Target, the bacterial restriction endonuclease subunit S: MEQWKEYKLGDISNMKYGKLPPKQNNGSYPIWSGYRNVGFATTYNCRKGTIIVVARGVGGTGDVKISSEDCFLTNLSIAVELDNKICEPLYFYYKYKLSNLRYLDTGSAQSQITIDDLKRLSLKLPPLEEQKRITEILSSIDYKIELNRRINDNLMPTYYA

Starting design, a 63-residue minibinder: MSEKAEELKEEYKESLEDLDKLSEEDGDFLKERKKQVRKEWKSQLKEKLGLSDEEIEKILKDV

Folding the sequences together gives this model.
């Protein structure tokens, strides 16, 4: 059964760089600069559930994240708005969470991942229904892992065994 | 063994059984994901229940 199809990411998404952070820090939307929360904005440019690719910055270029809330992304990241009829965001997240996209920055190992780099990413996707079945299983497992981790917060693994 | 200990072991087995419903043909990333899940649950079983590596491997082999 040939139910997998190959796509270029540029053909199934809309991508935007984040923006310079606002001067004011008096809102409720977290401002994410790479991995750091640097304040709270009164506006957002990234909706909950959006794929975020860290485009540059210390120690994170190529990381793939999914936003847990409406937020303001700075220009260290690229927001990837997937066509949800083709690619489930959670499926994309799981596909690249562990492997990340650092290999897209291989030319000079230098600097950054651009929107043009991302547009050329080839990915093979199963039907959307299969993506949802897979992500439902994976997210249920992650939920259990995270829940049990929070129950153990008072054991704080401050020392490595 | 406490009631919470049995619940944790059961969640571990259920998670592995659910992972076994997925094959590497469902996604090439699943091989690493399965290894990550096993590693995470092993860590929690050791931390919460004080199980030895042998006891944990016995739980894994029953799946």
């Amino acid at each position: 059964m040939e139910q997998w199809k190959e796509y270029k990411l540029g053909d199934i998404s809309n991508m935007k760089y984040g923006k310079l952070p606002p001067k004011q820090n008096n809102g409720s939307y977290p401002i994410w600069s790479g991995y750091r929360n640097v304040g709270f904005a009164t506006t957002y440019n990234c909706r909950k559930g959006t794929i975020i690719v860290v485009a540059r910055g210390v120690g994170g270029t190529g990381d793939v994240k999914i936003s847990s809330e409406d937020c303001f992304l700075t220009n260290l990241s690229i927001a990837v708005e997937l066509d949800n009829k083709i690619c489930e965001p959670l499926y994309f997240y799981y596909k690249y969470k562990l492997s990340n996209l650092r290999y897209l920055d291989t030319g000079s190992a230098q600097s950054q991942i651009t929107i043009d780099d991302l547009k050329r990413l080839s990915l093979k996707l199963p039907p959307l229904e299969e993506q949802k079945r897979i992500t439902e299983i994976l997210s249920s497992i992650d939920y259990k892992i995270e829940l049990n981790r929070r129950i153990n917060d008072n054991l704080m693994p401050t020392y490595y065994a | 063994m406490s009631e919470k200990a049995e619940e944790l072991k059961e969640e571990y087995k259920e998670s592995l059984e659910d992972l076994d419903k997925l094959s590497e043909e469902d996604g090439d990333f699943l091989k690493e994901r399965k290894k990550q899940v096993r590693k995470e649950w092993k860590s929690q079983l050791k931390e919460k229940l004080g199980l030895s590596d042998e006891e944990i491997e016995k739980i894994l082999k029953d799946v």

The site is largely helical. The target's Ile134, Ile137, Leu138, Ile141 and Ile145 form a hydrophobic strip, with Tyr94, Lys95 and Leu98 nearby and the polar Asp142, Lys144, Asn148 and Arg149 toward one end. The binder covers it with two helices and their connecting loop. All structures and binding effects here come from computation, not from laboratory measurement.

In terms of predicted binding, E32V+Q36I is a large step backward from the starting design, our initial running best. On the binder's second helix, Glu32 grazes the target's Leu98 and Gln36 rests against it, but the variant has no reliable bound pose. Both new residues are β-branched and may suit a helix poorly, though their effects cannot be separated.

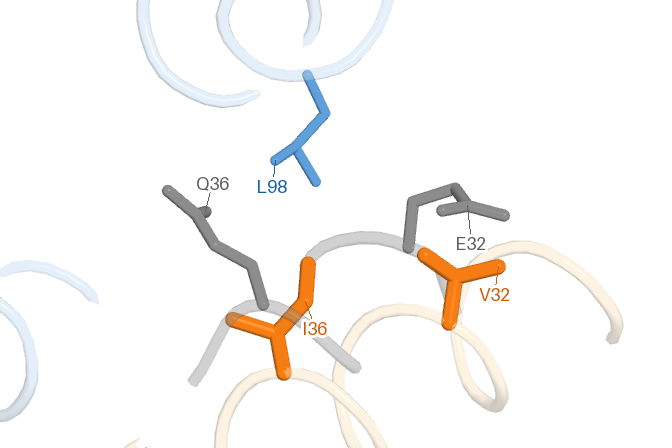
E32V+Q36I near the target's Leu98, with old side chains in gray, new ones in orange and target residues in blue. Only one of the repeated predictions is pictured each time, with dashes for its possible hydrogen bonds; the description keeps to bonds found in a majority of the models.

E40V+K48R greatly weakens predicted binding. Farther along the same helix, Glu40 lies against the target's Ile145 and pairs with Arg149, while Lys48 touches the target's Asn152. Valine is shorter and uncharged, and arginine has a broader tip than lysine, but without a dependable pose the cause remains open.

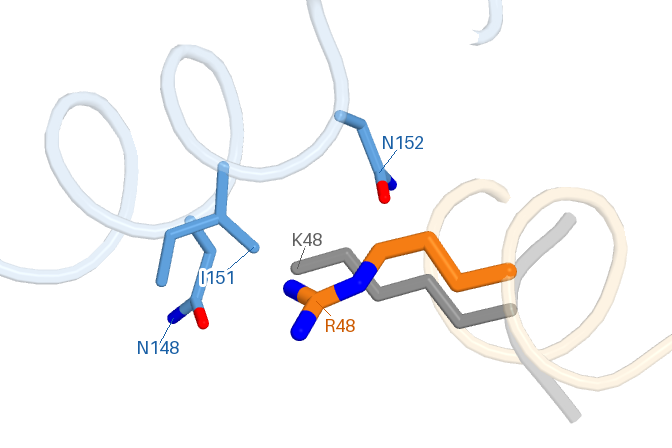
K48R, overlaid on the earlier design's pose, with the target's Asn148, Ile151 and Asn152.

According to the structural model, E40Q+K48T leaves binding essentially unaffected, and it is not kept. Gln40 still packs against the target's Ile145 but gives up the salt bridge to Arg149, while Thr48 hydrogen-bonds to the target's Asn152. The bridge thus seems dispensable here, although a new one between the binder's Asp18 and the target's Lys144 may compensate.

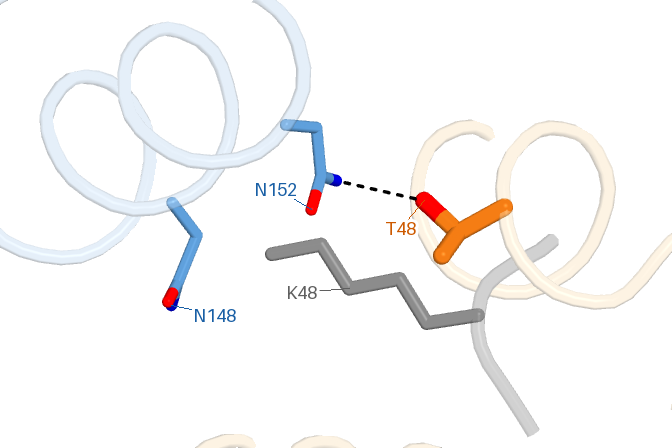
K48T beside the target's Asn148 and Asn152.

Per the model, L22A+F29Y probably lowers affinity sharply. Leu22, in the binder's loop, covers the target's Ile134, Ile137 and Leu138, and Phe29, on the second helix, sits against the target's Tyr91, Tyr94 and Lys95. No convincing complex emerges. Alanine removes most of a hydrophobic side chain and tyrosine adds a polar group, so either could disturb this patch.

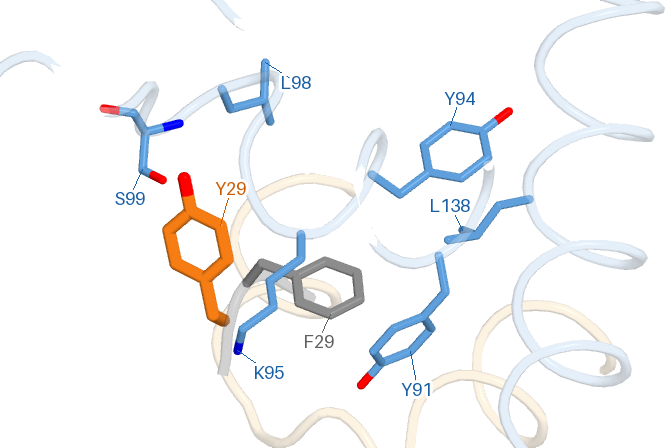
F29Y, overlaid on the earlier design's pose, among the target's Tyr91, Tyr94, Lys95, Leu98 and Leu138.

Where Q44M is made, the binder's predicted affinity climbs, and this variant becomes the running best. Gln44, on the second helix, hydrogen-bonds to the backbone of the target's Ile145, whereas Met44 packs against Ile145, Asn148 and Arg149. A flexible nonpolar chain apparently fits here better than an amide, enough to outweigh losing both that bond and the salt bridge from the binder's Glu40.

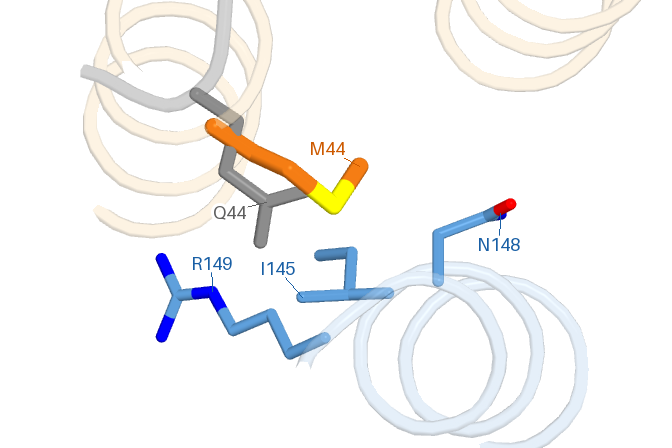
Q44M with the target's Ile145, Asn148 and Arg149.

In computed binding, L19Y+F29L falls far behind the running best. Leu19, on the first helix, normally meets the target's Ile141, and Phe29 lies by the target's Tyr94 and Lys95. The variant cannot be placed with confidence. Crowding at position 19 and loss of the flat ring at 29 are both plausible causes.

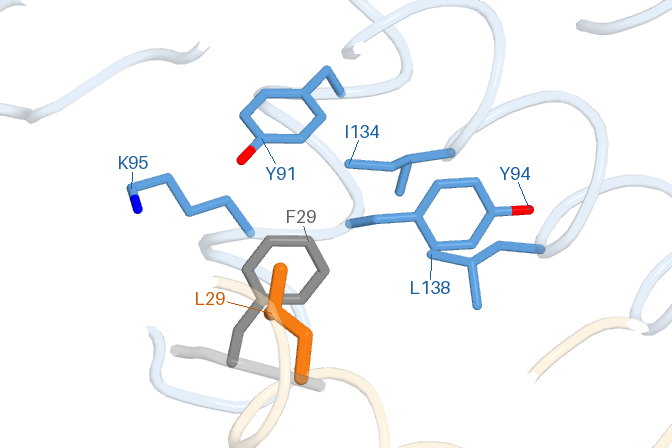
F29L among the target's Tyr91, Tyr94, Lys95, Ile134 and Leu138.

S15L+D18E is predicted to weaken binding severely. On the first helix, Ser15 sits against the target's Ile141, while Asp18 only skims Ile137, Ile141 and Lys144. Both substitutions add bulk, perhaps more than the gap allows, but the bound arrangement is too uncertain to tell.

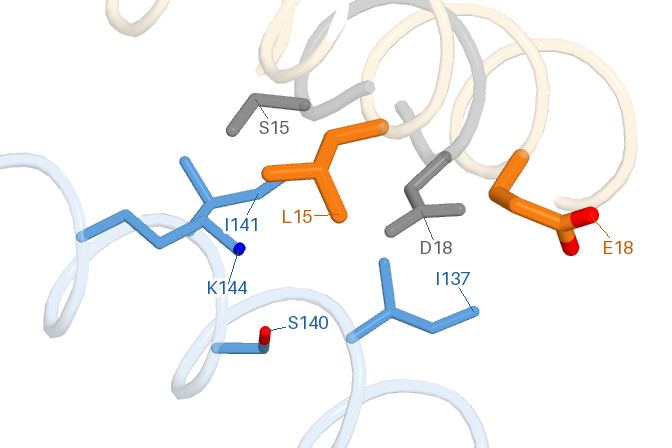
S15L+D18E facing the target's Ile137, Ser140, Ile141 and Lys144.

The structural model indicates that E24D+E32M increases binding, and both substitutions are carried forward. Loop position 24 makes no lasting contact with the target as either residue. Met32, however, packs against the target's Leu98 and Ser99, where glutamate hardly reached the leucine. Elsewhere, the binder's Glu25 meets the target's Trp4, and Phe29 gains contact with the target's Leu138. Nonpolar packing by methionine is a likely explanation, but Asp24 could contribute by reshaping the loop.

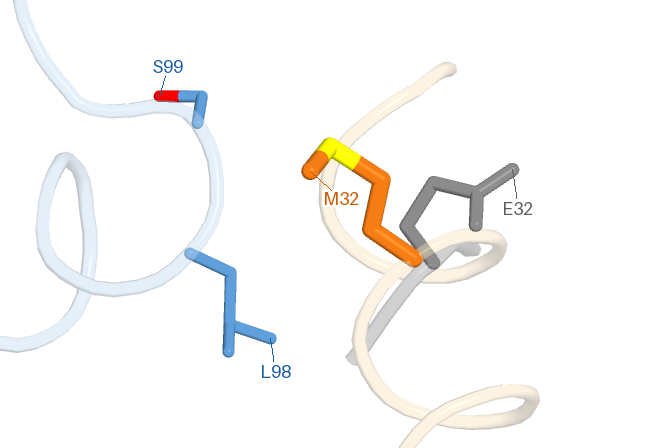
E32M with the target's Leu98 and Ser99.

Per the model, M44D probably causes a steep drop in affinity. Met44 packs against the target's Ile145 and Asn148, whereas Asp44 only brushes Asn148. The binder's Trp41 also loses its hold on the target's Lys144 and Ile145. A short, charged side chain seems unable to cover this surface, even with the target's positive Arg149 nearby.

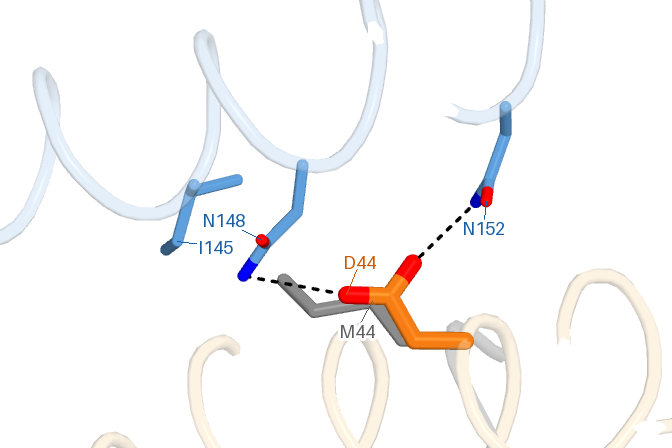
M44D near the target's Ile145, Asn148 and Asn152.

With E14R, predicted affinity is roughly preserved, and the running best stands. Either residue at this first-helix position makes only glancing contact with the target's Lys144, which may explain why reversing the charge matters so little.

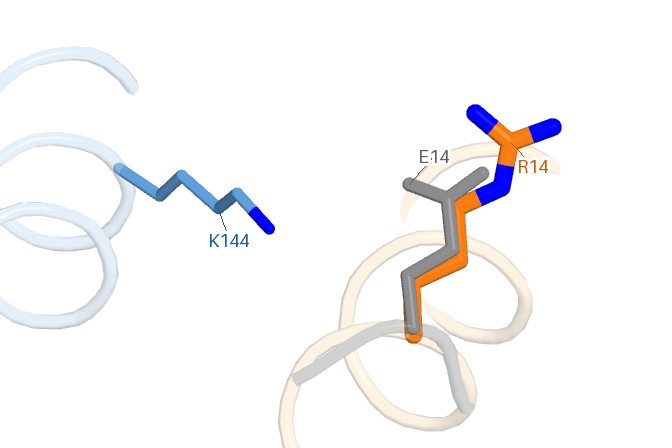
E14R beside the target's Lys144.

For predicted binding, M32W+R33L is a major setback. Trp32 retains methionine's contacts with the target's Leu98 and Ser99. Its neighbor Arg33 packs against the target's Leu98 and Leu138, hydrogen-bonds to the Leu138 backbone and pairs with Asp142, but Leu33 keeps only the Leu138 packing. The binder's Leu22 and Phe29 both lose touch with that leucine, suggesting a shifted interface that cannot be assigned to either substitution alone.

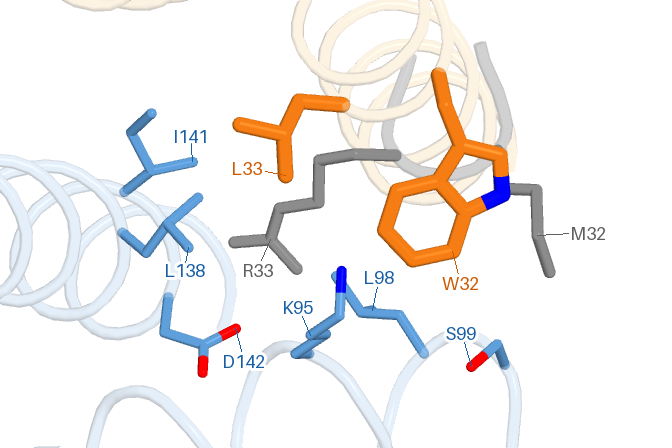
M32W+R33L with the target's Lys95, Leu98, Ser99, Leu138, Ile141 and Asp142.

S15Y+M32N weakens modelled binding considerably. Tyr15 reaches the target's Lys144 as well as Ile141, but Asn32 scarcely meets the target's Leu98, and the binder's Met44 loses contact with Ile145. The short amide may cover the leucine poorly, or the large ring may wedge the partners apart.

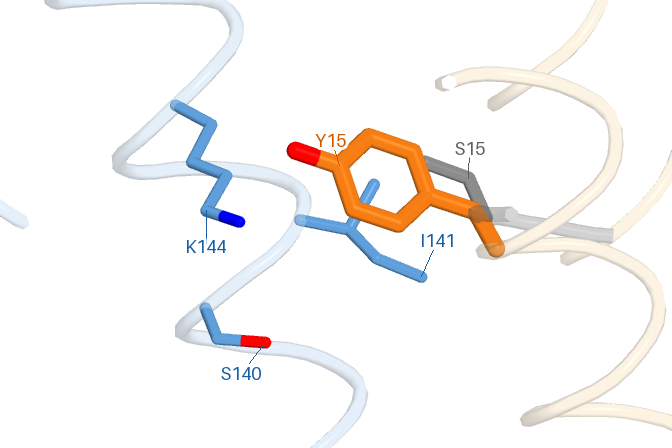
S15Y against the target's Ser140, Ile141 and Lys144.

According to the structural model, E11Q+R33I leaves binding about where it was, so it is not adopted. Gln11, on the first helix, preserves glutamate's hydrogen bond to the target's Asn148, a bond that needs no charge. Ile33 keeps only the packing against the target's Leu138, while new polar contacts from the binder's Lys4 and Glu14 may offset the losses.

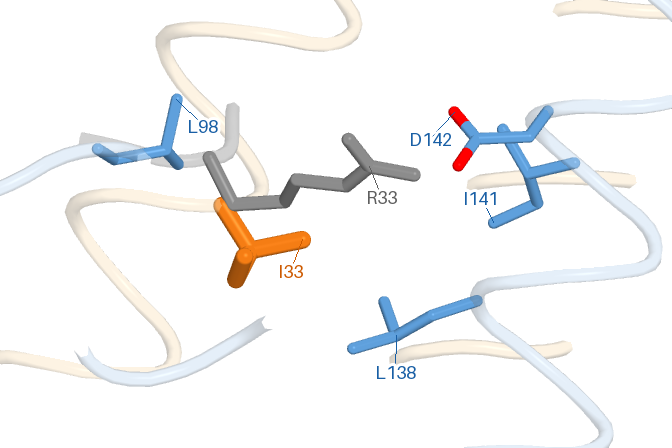
R33I among the target's Leu98, Leu138, Ile141 and Asp142.

Per the model, R33V probably does little to affinity, and Arg33 stays. Valine packs against the target's Leu98 and Leu138 without arginine's hydrogen bond or salt bridge, and the binder's Glu14 gains a bridge to the target's Lys144. This single substitution suggests that arginine's polar contacts are not essential, so their loss is unlikely to explain the M32W+R33L result by itself.

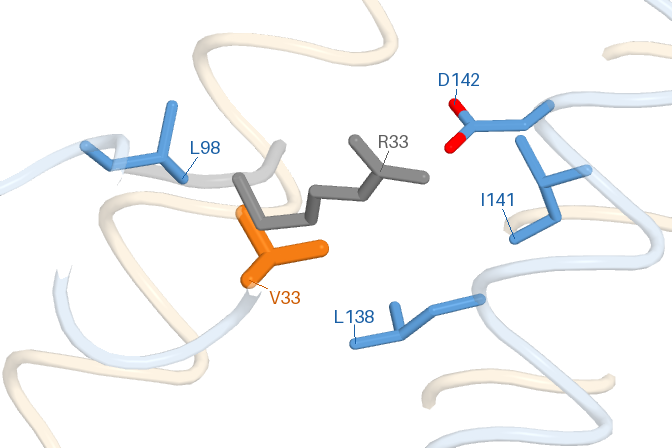
R33V among the target's Leu98, Leu138, Ile141 and Asp142.

When F29Y is made alone, predicted affinity falls. Tyr29 keeps phenylalanine's packing against the target's Tyr94, Lys95 and Leu138 and adds a hydrogen bond to the Tyr94 backbone. The contacts do not explain the decline, though stripping water from the hydroxyl may cost more than the bond returns.

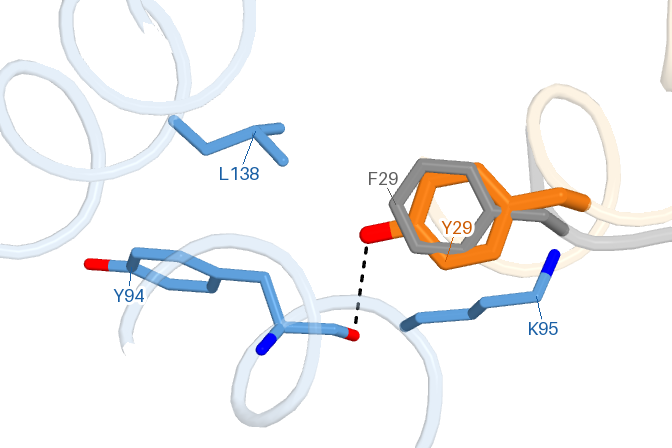
F29Y with the target's Tyr94, Lys95 and Leu138.

In terms of predicted binding, L19E+R33H is a long step backward, with no trustworthy pose. Glutamate brings a charge to where Leu19 packs against the target's Ile141, and histidine replaces the arginine spanning the target's Leu98, Leu138 and Asp142. Since position 33 tolerates some changes, Glu19 is the likelier cause, but histidine is untested alone.

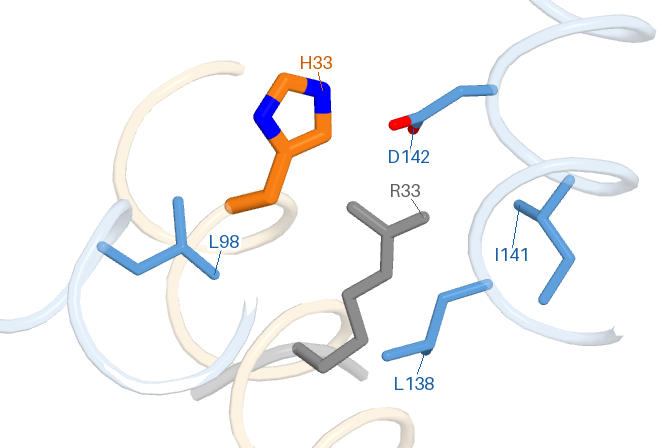
R33H, overlaid on the earlier design's pose, with the target's Leu98, Leu138, Ile141 and Asp142.

W41Y+M44L improves predicted binding and becomes the running best. On the second helix, Tyr41 keeps tryptophan's contact with the target's Ile145 but not with Lys144. Leu44 packs against the target's Asn148 and Arg149, where methionine met Ile145 and Asn148. The binder's Lys4 and Leu8 now reach Asn148, and its Ser43 hydrogen-bonds to Arg149. Together, the smaller ring and more compact chain may let both helices settle closer.

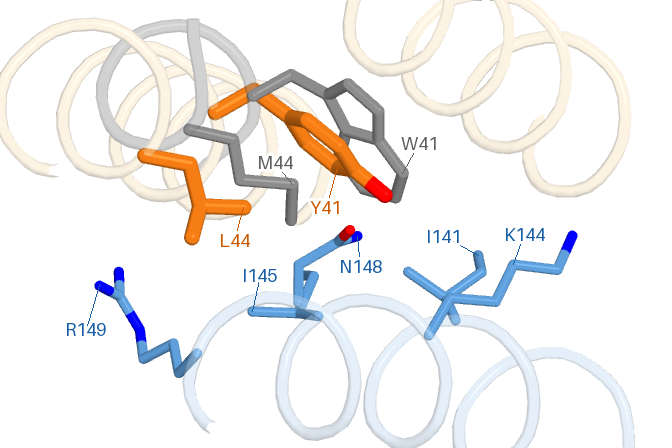
W41Y+M44L with the target's Ile141, Lys144, Ile145, Asn148 and Arg149.

The structural model shows L22Y+D26E decreasing binding, and it is set aside. In the loop, Glu26 preserves aspartate's salt bridge to the target's Lys95. Tyr22, however, touches only the target's Ile134, where leucine also covered Ile137 and Leu138. A flat ring probably fits these branched side chains less well, although the longer Glu26 may also matter.

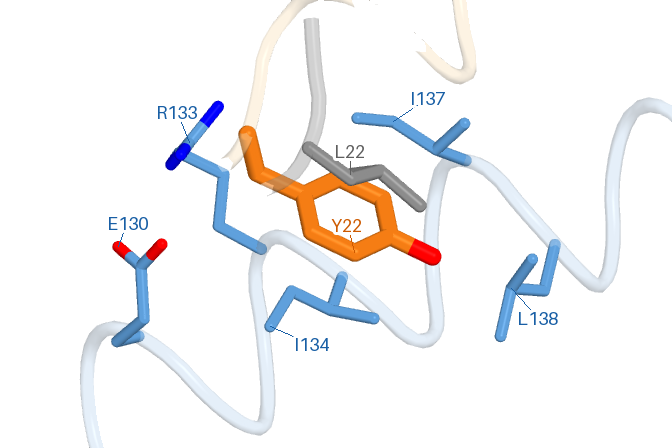
L22Y near the target's Glu130, Arg133, Ile134, Ile137 and Leu138.

The best design overall differs from the start by E24D+E32M+W41Y+Q44L. It is predicted to bind far better than the starting design, and its interface is modelled with confidence.

Final sequence: MSEKAEELKEEYKESLEDLDKLSDEDGDFLKMRKKQVRKEYKSLLKEKLGLSDEEIEKILKDV

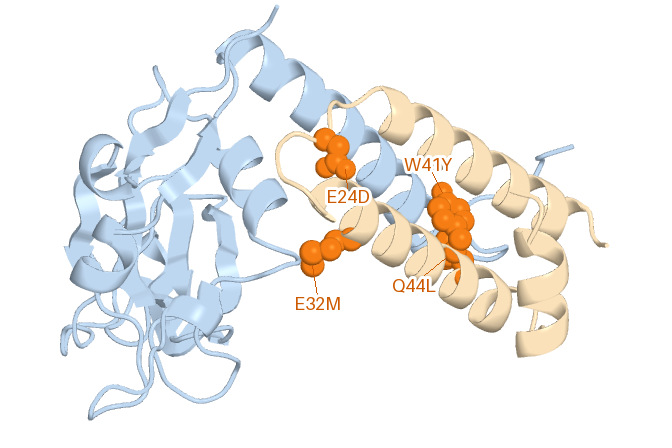
The final complex, with the target in pale blue, the binder in pale orange and side chains that differ from the start as orange spheres.

The predictions favor a binder that covers this target's hydrophobic strip with closely fitted nonpolar side chains: Leu19 on the target's Ile141, Leu22 across Ile134, Ile137 and Leu138, and Phe29 against Lys95 and Leu138. At the flanks, they favor methionine at binder position 32, over the target's Leu98 and Ser99, and methionine or leucine at 44, by Asn148 and Arg149. The best combination pairs Leu44 with Tyr41, which lies on the target's Ile145.

Charges appear more negotiable. Binder position 33 accepts arginine or a branched nonpolar residue such as valine, position 14 takes either charge, and glutamine seems able to stand in at 11 and 40. The clearest substitutions to avoid are aspartate at 44 and tyrosine at 29. Paired substitutions also caution, less conclusively, against bulk at 15, charge or bulk at 19, and alanine or tyrosine at 22. Throughout, predicted binding seems to depend more on fit than on any one hydrogen bond or salt bridge.